The target was a bacterial HTH cro/C1-type domain-containing protein, possibly just one domain of it: MSTETIGEKLRHIREEKELPLRKVAALLDIDVAILSKMERGERRITKEVVLKLADIYGYNADDLLVSFLSDKILYEIQDEDLGIEALKVAEERAKYIKANKKK

The starting binder was an antibody Fv: VH: QVQLVQSGAEMKKPGASVKVSCKASGYPITDYHIHWVRQAPGQGLEWMGWINPKIDLENYAQKFQDWVTMTRDTSINTAYMELRLRSDDTAVYYCARPLSESRSLVLEDWGQGTLVTVSS VL: DIQMTQSPSFLSASVGDRVTITCRASQGIRIFVAWYQQKPGKAPKLLIYAASKLQRGVPSRFGGSGSGTEFTLTISSLQPEDFATYYCQQDKYSYLTFGPGTKVEIK

Folding the sequences together gives this model.
């Protein structure tokens, strides 16, 4: 559902493919403990790691990037009382900018 | 410039295996996944799976899991699909390369197809 | 697994007609649909990806739209070379699912 973090989503994809943590960590050339922390949301995942995992899992990279960007946005606004209202304004501004590029 | 050239048509009996080759030119095969898609006569397209040639990792459609093997030989820039044949496996078999490294599930470049006919 | 359906299965049309083909996914797949054209004896040709993005070299009379579970391919003015079978395909996950196809015939 839409509340899962990018790390949790990547974990579910890995588990669905029945790939052990150790094998994926080796493919990324990182420590197993670091990958475990990334999947649990205890360590930040970079865009580079997201894209490498998309390639390893053969998963739609654009779908994963949406989740990655969503997590970054939520991190920025999570403690702001006006955070949701700011998101509404940002969405409208993005639509306006996109519409003017088509002209 | 990018081209996928497949091996020629095959006629086989049930219980035999077929190994179809897909030679890539214009790029190193390790840069992209290779997908295999088949089409029975008069029927639609059926995805069989992909191989990631860089790391030799495969993902097969469940229907084919125990029947298909996808491999590659990076030294000759070639991917392979081997299938243990049953009587209903007559089809054209295609290899395909995705649109980009990051859009590995949208198929841009296709081989010419290999007809495999299974008859008793 | 995600199932894809298409309607109609067959469509008879004249040169110059506007043609619309519909594709449905069994669950939401955002915009992650591609469309292919296939002529007899030929490999499929990619027309559209990400629901609405036109592949390079594809004529502008082809257009795509939709999100979620419903998607359309539109040909604004059918040309003789457009008589073919059209397939939609989901690409949201780590596997592909094709629709059953829509054959567009001249009549």
């Amino acid at each position: 559902m839409s509340t899962e973090t990018i790390g949790e989503k990547l974990r579910h994809i890995r588990e669905e493919k029945e790939l052990p943590l150790r094998k994926v960590a080796a493919l990324l050339d990182i420590d197993v403990a670091i990958l475990s922390k990334m999947e649990r949301g205890e360590r930040r995942i970079t865009k580079e790691v997201v894209l490498k995992l998309a390639d390893i899992y053969g998963y739609n990279a654009d779908d994963l990037l949406v989740s990655f960007l969503s997590d970054k946005i939520l991190y920025e606004i999570q403690d702001e009382d006006l955070g949701i209202e700011a998101l509404k304004v940002a969405e409208e501004r993005a639509k306006y900018i996109k519409a003017n590029k088509k002209k | 410039q990018v081209q996928l050239v497949q091996s020629g048509a095959e006629m086989k009996k049930p219980g035999a295996s077929v190994k179809v080759s897909c030679k890539a030119s214009g790029y190193p095969i390790t840069d992209y996944h290779i997908h295999w898609v088949r089409q029975a006569p008069g029927q639609g397209l059926e995805w069989m799976g992909w191989i990631n040639p860089k790391i030799d990792l495969e993902n097969y459609a469940q229907k084919f899991q125990d029947w298909v093997t996808m491999t590659r030989d990076t030294s000759i820039n070639t991917a392979y699909m081997e299938l243990r044949l049953r009587s209903d496996d007559t089809a054209v078999y295609y290899c395909a390369r995705p649109l980009s490294e990051s859009r590995s599930l949208v198929l841009e470049d296709w081989g010419q197809g290999t007809l495999v006919t299974v008859s008793s | 697994d995600i199932q894809m359906t298409q309607s109609p299965s067959f469509l008879s049309a004249s040169v110059g007609d506007r043609v619309t083909i519909t594709c449905r996914a069994s669950q939401g797949i955002r915009i992650f649909v591609a469309w292919y054209q296939q002529k007899p004896g030929k490999a499929p040709k990619l027309l559209i990806y990400a629901a609405s993005k036109l592949q390079r070299g594809v004529p502008s009379r082809f257009g795509g739209s939709g999100s979620g579970t419903e998607f359309t391919l539109t040909i604004s003015s059918l040309q003789p070379e457009d008589f073919a079978t059209y397939y939609c395909q989901q690409d949201k996950y780590s596997y592909l699912t094709f629709g059953p196809g829509t054959k567009v015939e001249i009549k």

Binder residues carry H: for the heavy chain or L: for the light, target residues have no prefix, and numbering is sequential along each chain. Every structure and outcome here was computed, and none was measured.

The site centred on a target loop, G58, Y59 and N60, flanked by helices bearing the acidic D55, D62 and D63. In the starting design, H:H33 and H:N52 hydrogen-bonded to D55, while H:W50, H:I55 and H:L57 covered L27, I56, Y57 and G58. H:L105 and CDR-L3 met Y59 and N60, and L:F32 lay across N60, D62 and D63. H:R103 formed a salt bridge with D62, as L:R30 and L:K92 did with D63. This design served as the first lead.

L:K92L was predicted to bind worse than the current lead. The CDR-L3 lysine had sat near the like-charged K9 but also formed a salt bridge with D63. Leucine removed the repulsion and still touched D63, yet could not pair with its charge. The bridge was apparently worth more than the relief, and the lysine stayed.

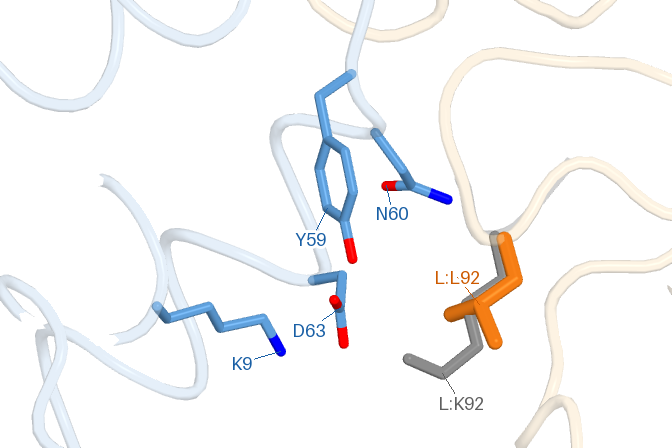
L:K92L near K9, Y59, N60 and D63, with the old side chain gray, the new one orange and target residues blue. The close-ups each come from a single predicted structure, whose polar contacts are dashed; the text counts only contacts that most of the models share.

Predicted binding with L:Y93G held level. Glycine gave up the tyrosine's contact with Y59 but kept the backbone hydrogen bond to N60, which needs no side chain. Elsewhere, H:S102 gained a backbone bond to A61, while heavy-chain contacts with D55, I56 and Y59 were lost. The ring seemed dispensable, but a tie did not replace the lead.

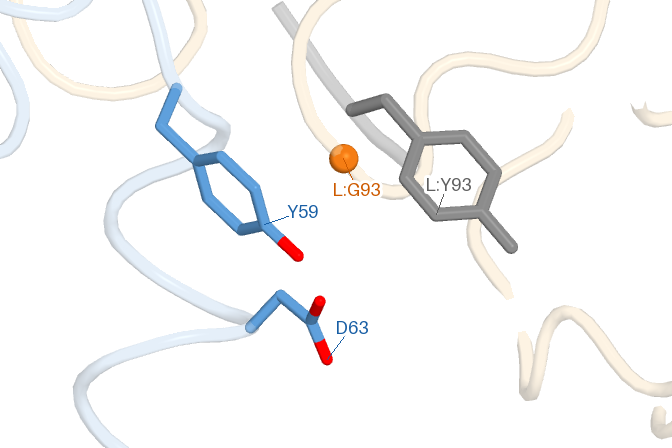
L:Y93G with target residues Y59 and D63.

It seemed from the model that the L:F32Y mutant bound about as strongly as the current lead. Tyrosine kept this CDR-L1 ring against N60 and D63 and lost touch with D62, where H:R103 added contact. H:S102 again bonded to the backbone of A61. The extra hydroxyl brought no evident benefit and was not kept.

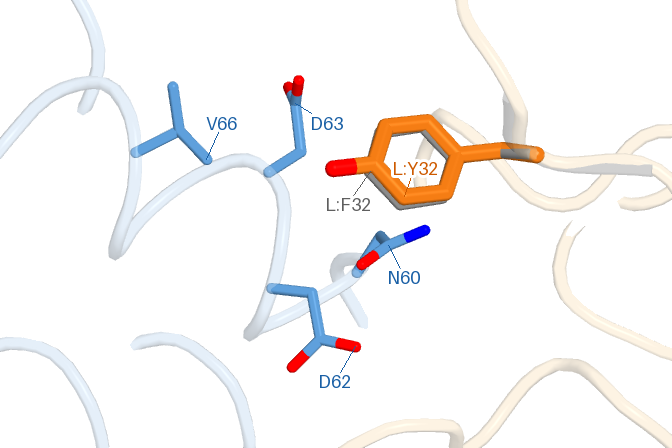
L:F32Y beside N60, D62, D63 and V66.

The H:I55V mutant probably bound as strongly as the current lead, by the calculation. One carbon shorter, valine in CDR-H2 still reached L27 but no longer I56. That hydrophobic contact appeared to matter little, and isoleucine remained.

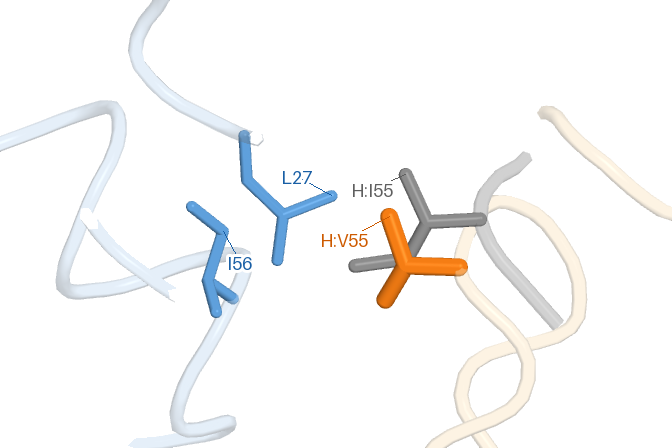
H:I55V next to L27 and I56.

H:N52K/L:F32H was a far worse predicted binder than the current lead. The asparagine had hydrogen-bonded to both the backbone and the side chain of D55, and the phenylalanine had covered N60, D62 and D63. The mutant could not be placed reliably on the target, so its contacts were unknown. Either mutation, or both, could have been responsible, and neither was kept.

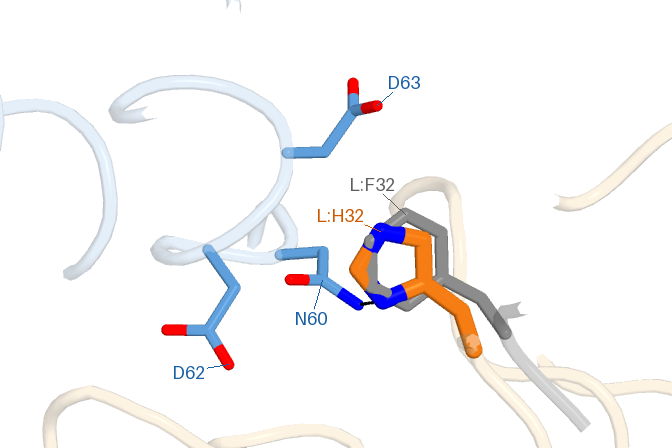
L:F32H, one of the two mutations, with N60, D62 and D63.

Following H:S102R, the antibody was expected to bind more strongly. The CDR-H3 serine had only grazed A61. Arginine rested against it, made a backbone-to-backbone hydrogen bond with it and formed a salt bridge to D62. That backbone bond had also appeared in mutants that merely tied, so the gain more likely came from the long, positive side chain. This mutant became the current lead.

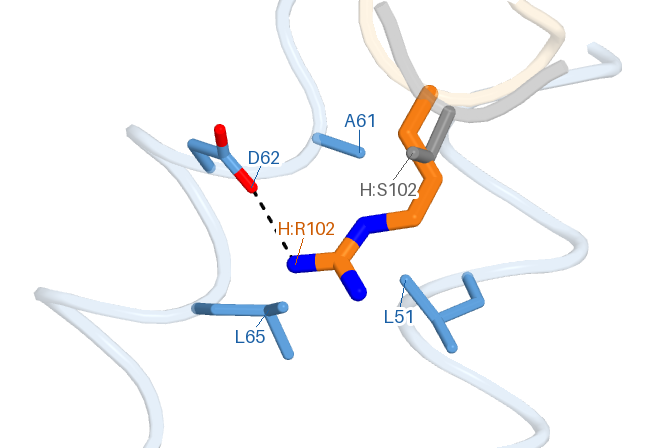
H:S102R among L51, A61, D62 and L65.

For L:Y93I, the computed call was weaker binding. Isoleucine preserved the contact with Y59 but lost the backbone hydrogen bond to N60, the reverse of what glycine had done. A side chain that branches next to the backbone restricts its shape, and may have suited this loop poorly. The mutation was dropped.

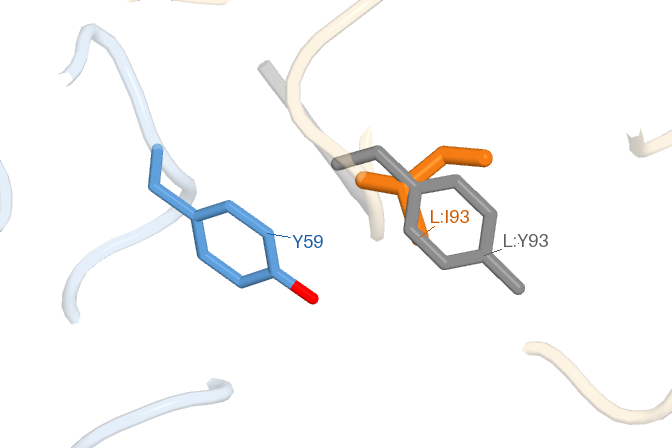
L:Y93I beside Y59.

Modelled binding with L:K92L, now made on the lead carrying H:S102R, worsened. Leucine again gave up the salt bridge to D63. L:Y93 also lost its backbone bond to N60, L:S94 its bond to K17 and H:L105 its contact with Y59. New contacts with K17, D55 and Y57 evidently did not compensate. Lysine was thus preferred in both backgrounds.

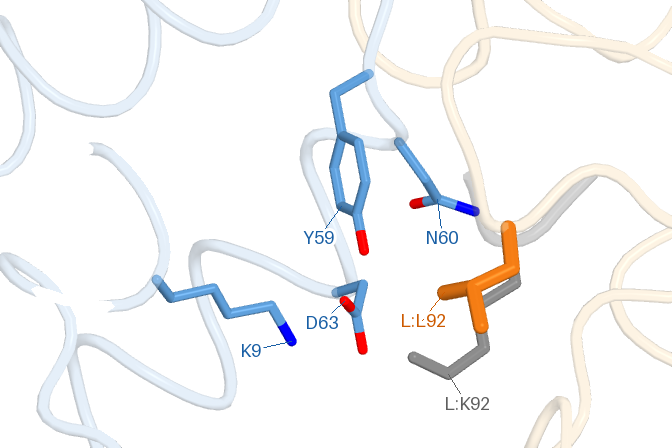
L:K92L with K9, Y59, N60 and D63.

The L:Y93G/L:S94D mutant appeared, in the prediction, to bind more strongly than the current lead. Glycine kept the backbone bond to N60, while aspartate turned the serine's hydrogen bond with K17 into a salt bridge and stayed against Y59. L:D91 gained another hydrogen bond to N60, although H:L57 lost I56 and H:L105 lost Y59. The new charge pair was a plausible cause, but L:S94D was never tested alone, and glycine had tied only on an earlier lead. Both mutations were carried forward.

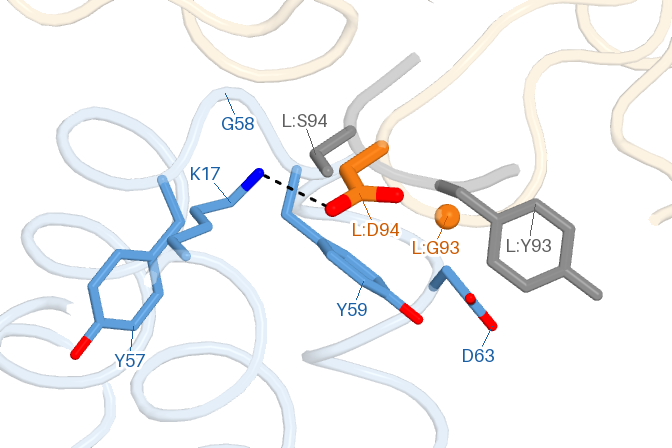
L:Y93G/L:S94D near K17, Y57, G58, Y59 and D63.

The L:F32R/L:D91H mutant probably bound far less strongly, according to the model. It replaced two partners of N60: the ring lying over it and the CDR-L3 aspartate hydrogen-bonded to it. No trustworthy bound arrangement emerged, and this mutant alone could not separate the two effects. The lead was unchanged.

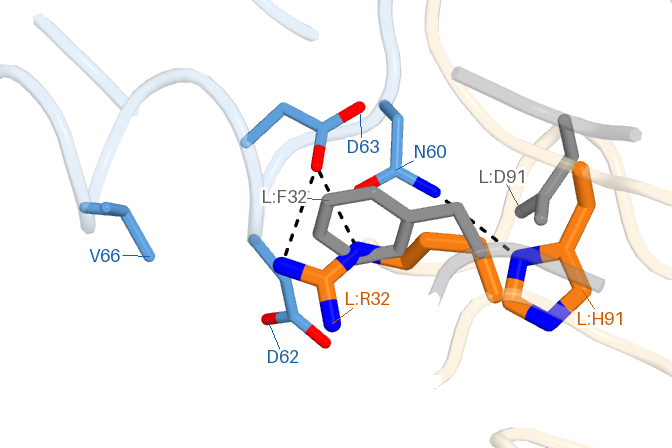
L:F32R/L:D91H with N60, D62, D63 and V66.

H:P28T gave as good a predicted binder as the current lead. Neither proline nor threonine at this CDR-H1 position made lasting contact with the target, which fitted the neutral result. Proline stayed.

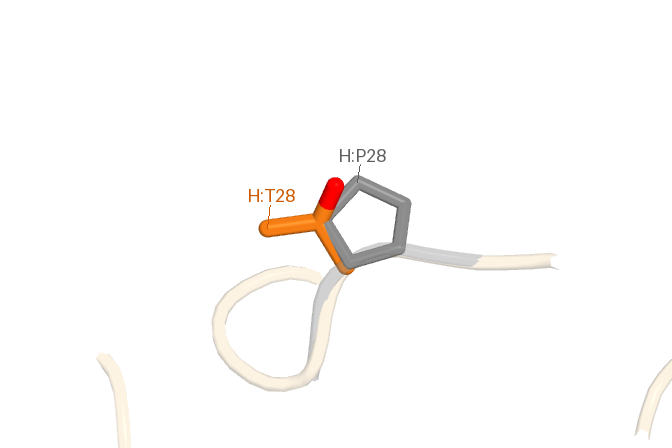
H:P28T, with no target residue close enough to be drawn.

Following L:F32R alone, predicted binding was far weaker. Arginine still touched D62 and D63 and even formed a salt bridge with D63, but it left N60 uncovered. Meanwhile L:K92 lost its own bridge to D63, and H:R103 lost some contact with D62. In effect, one bridge replaced another at the cost of a ring over N60, which both phenylalanine and tyrosine had supplied. An acidic patch need not reward every added positive charge. The mutation was discarded.

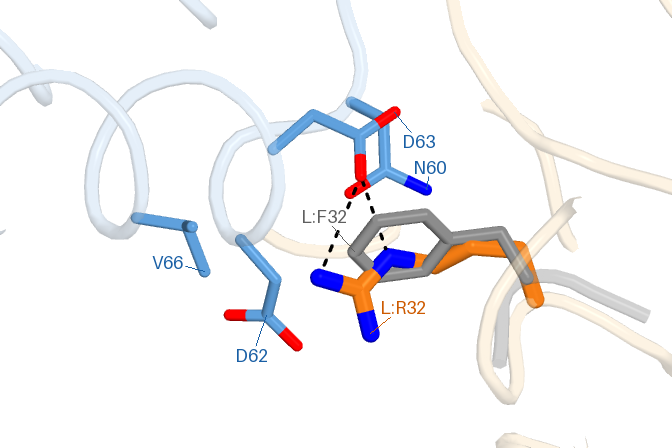
L:F32R against N60, D62, D63 and V66.

For H:H33L, the computed call was stronger binding. The CDR-H1 histidine had hydrogen-bonded to the backbone of D55. Leucine gave that up and settled against G58, and H:L105 regained its contact with Y59. Glycine leaves a bare stretch of backbone that a nonpolar side chain can approach closely, and that fit may have outweighed the lost bond. This mutant became the current lead.

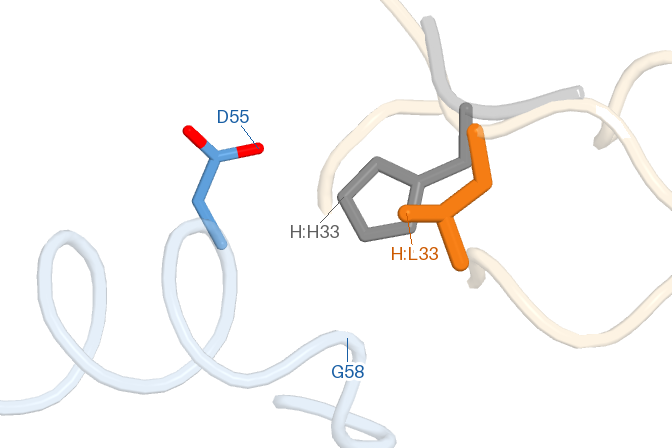
H:H33L beside D55 and G58.

Predicted binding with L:G93I worsened sharply. In the current lead, the glycine backbone bonded to both N60 and D63. Isoleucine added contact with Y59 and kept the N60 bond, but lost the one to D63. L:D91 also lost a hydrogen bond to N60, and L:R30 came close to the like-charged K9. Isoleucine had now cost the loop a backbone bond in two backgrounds, suggesting that its branched shape fitted poorly here. Glycine was retained.

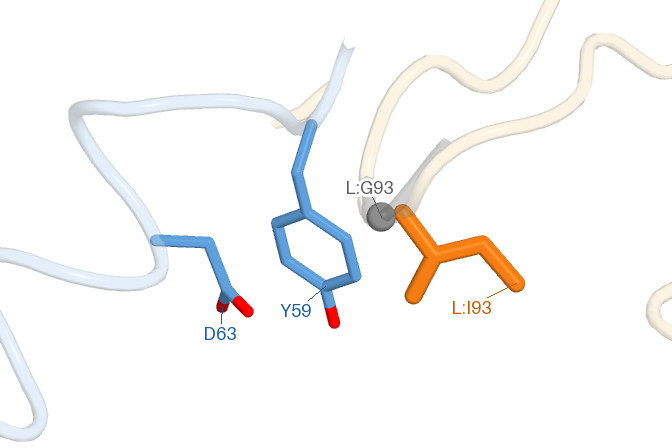
L:G93I with Y59 and D63.

The L:L96I mutant seemed, as modelled, to bind about as strongly as the current lead. Although the position belonged to CDR-L3, neither isomer engaged the target consistently. Leucine was kept.

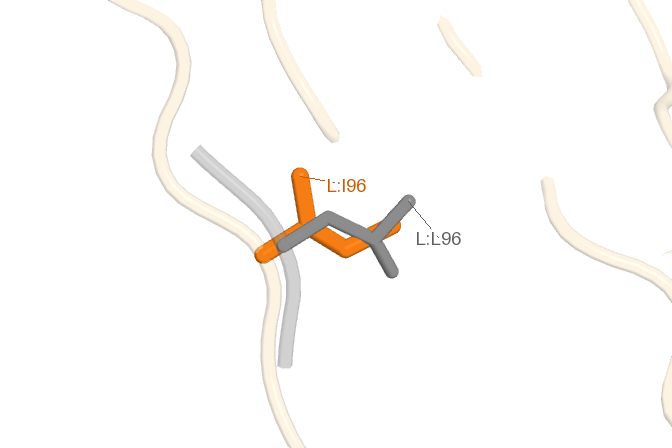
L:L96I, with no target residue near enough to be shown.

By the calculation, H:E58T probably left binding strength unchanged. This CDR-H2 position had no persistent target contact before or after. L:K92 lost its close fit against D63, though not its salt bridge, at no apparent cost. The mutation was not adopted.

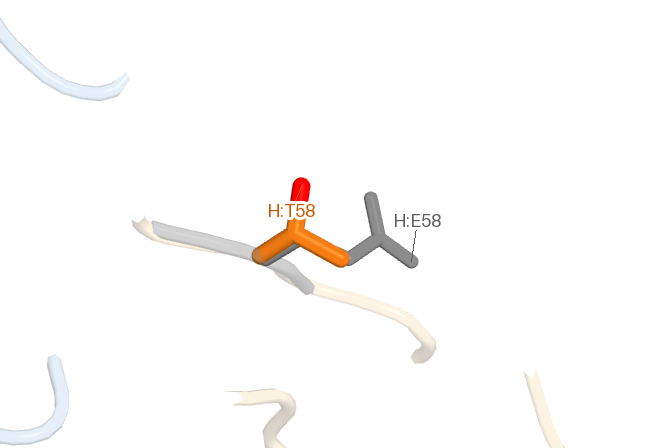
H:E58T, with no target residue within drawing range.

H:E101S was expected to be as good a binder as the current lead. The CDR-H3 glutamate had sat near the like-charged D55, which serine only brushed. Removing a repulsion might have helped, but no firm interaction took its place, and the lead stayed as it was.

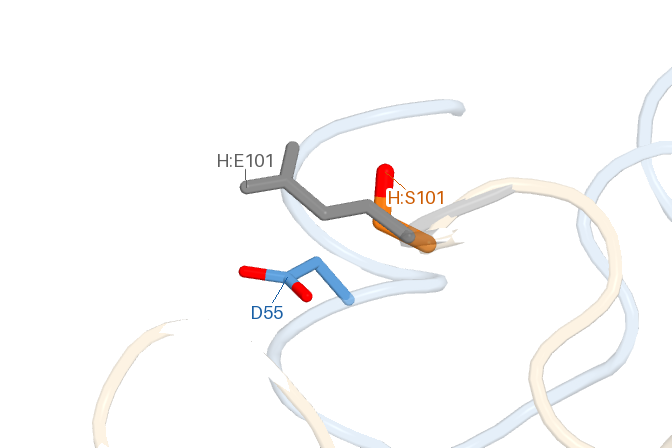
H:E101S near D55.

The best design overall carried H:H33L/H:S102R/L:Y93G/L:S94D. It was predicted to bind far better than the starting antibody, with a confidently modelled interface: VH: QVQLVQSGAEMKKPGASVKVSCKASGYPITDYLIHWVRQAPGQGLEWMGWINPKIDLENYAQKFQDWVTMTRDTSINTAYMELRLRSDDTAVYYCARPLSERRSLVLEDWGQGTLVTVSS VL: DIQMTQSPSFLSASVGDRVTITCRASQGIRIFVAWYQQKPGKAPKLLIYAASKLQRGVPSRFGGSGSGTEFTLTISSLQPEDFATYYCQQDKGDYLTFGPGTKVEIK

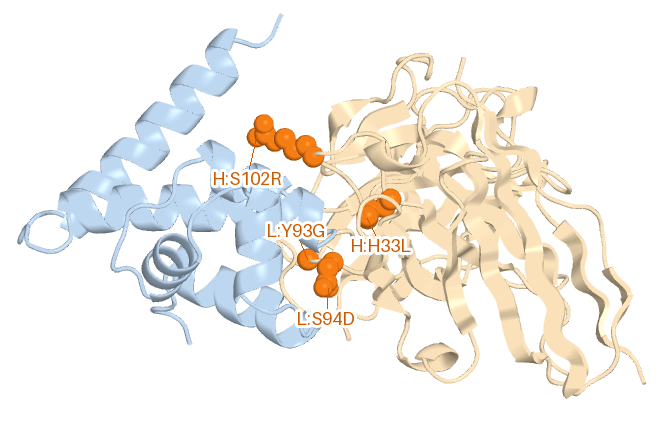
The whole final complex, with the target pale blue, the binder pale orange and side chains that differ from the start as orange spheres.

The predictions favored a binder that gripped the G58 to N60 loop and matched the charges on either side. Around the loop, that meant leucine at H:33 alongside H:W50 over G58, H:L105 against Y59 and N60, and phenylalanine or tyrosine at L:32. N60 took hydrogen bonds from L:D91 and the backbone of L:93, where glycine next to L:D94 did best. The charges were met by H:R102 and H:R103 at D62, L:R30 and L:K92 at D63, and L:D94 at K17. H:N52, H:K54 and H:I55 completed the interface around D55, I56 and L27.

The predictions argued against leucine at L:92, isoleucine at L:93 and arginine at L:32, and against the pairs H:N52K/L:F32H and L:F32R/L:D91H. Changing residues that did not touch the target, or merely removing a nearby like charge, brought no gain. The favored designs added a well-placed salt bridge or a close nonpolar contact while keeping the hold on N60 and D63.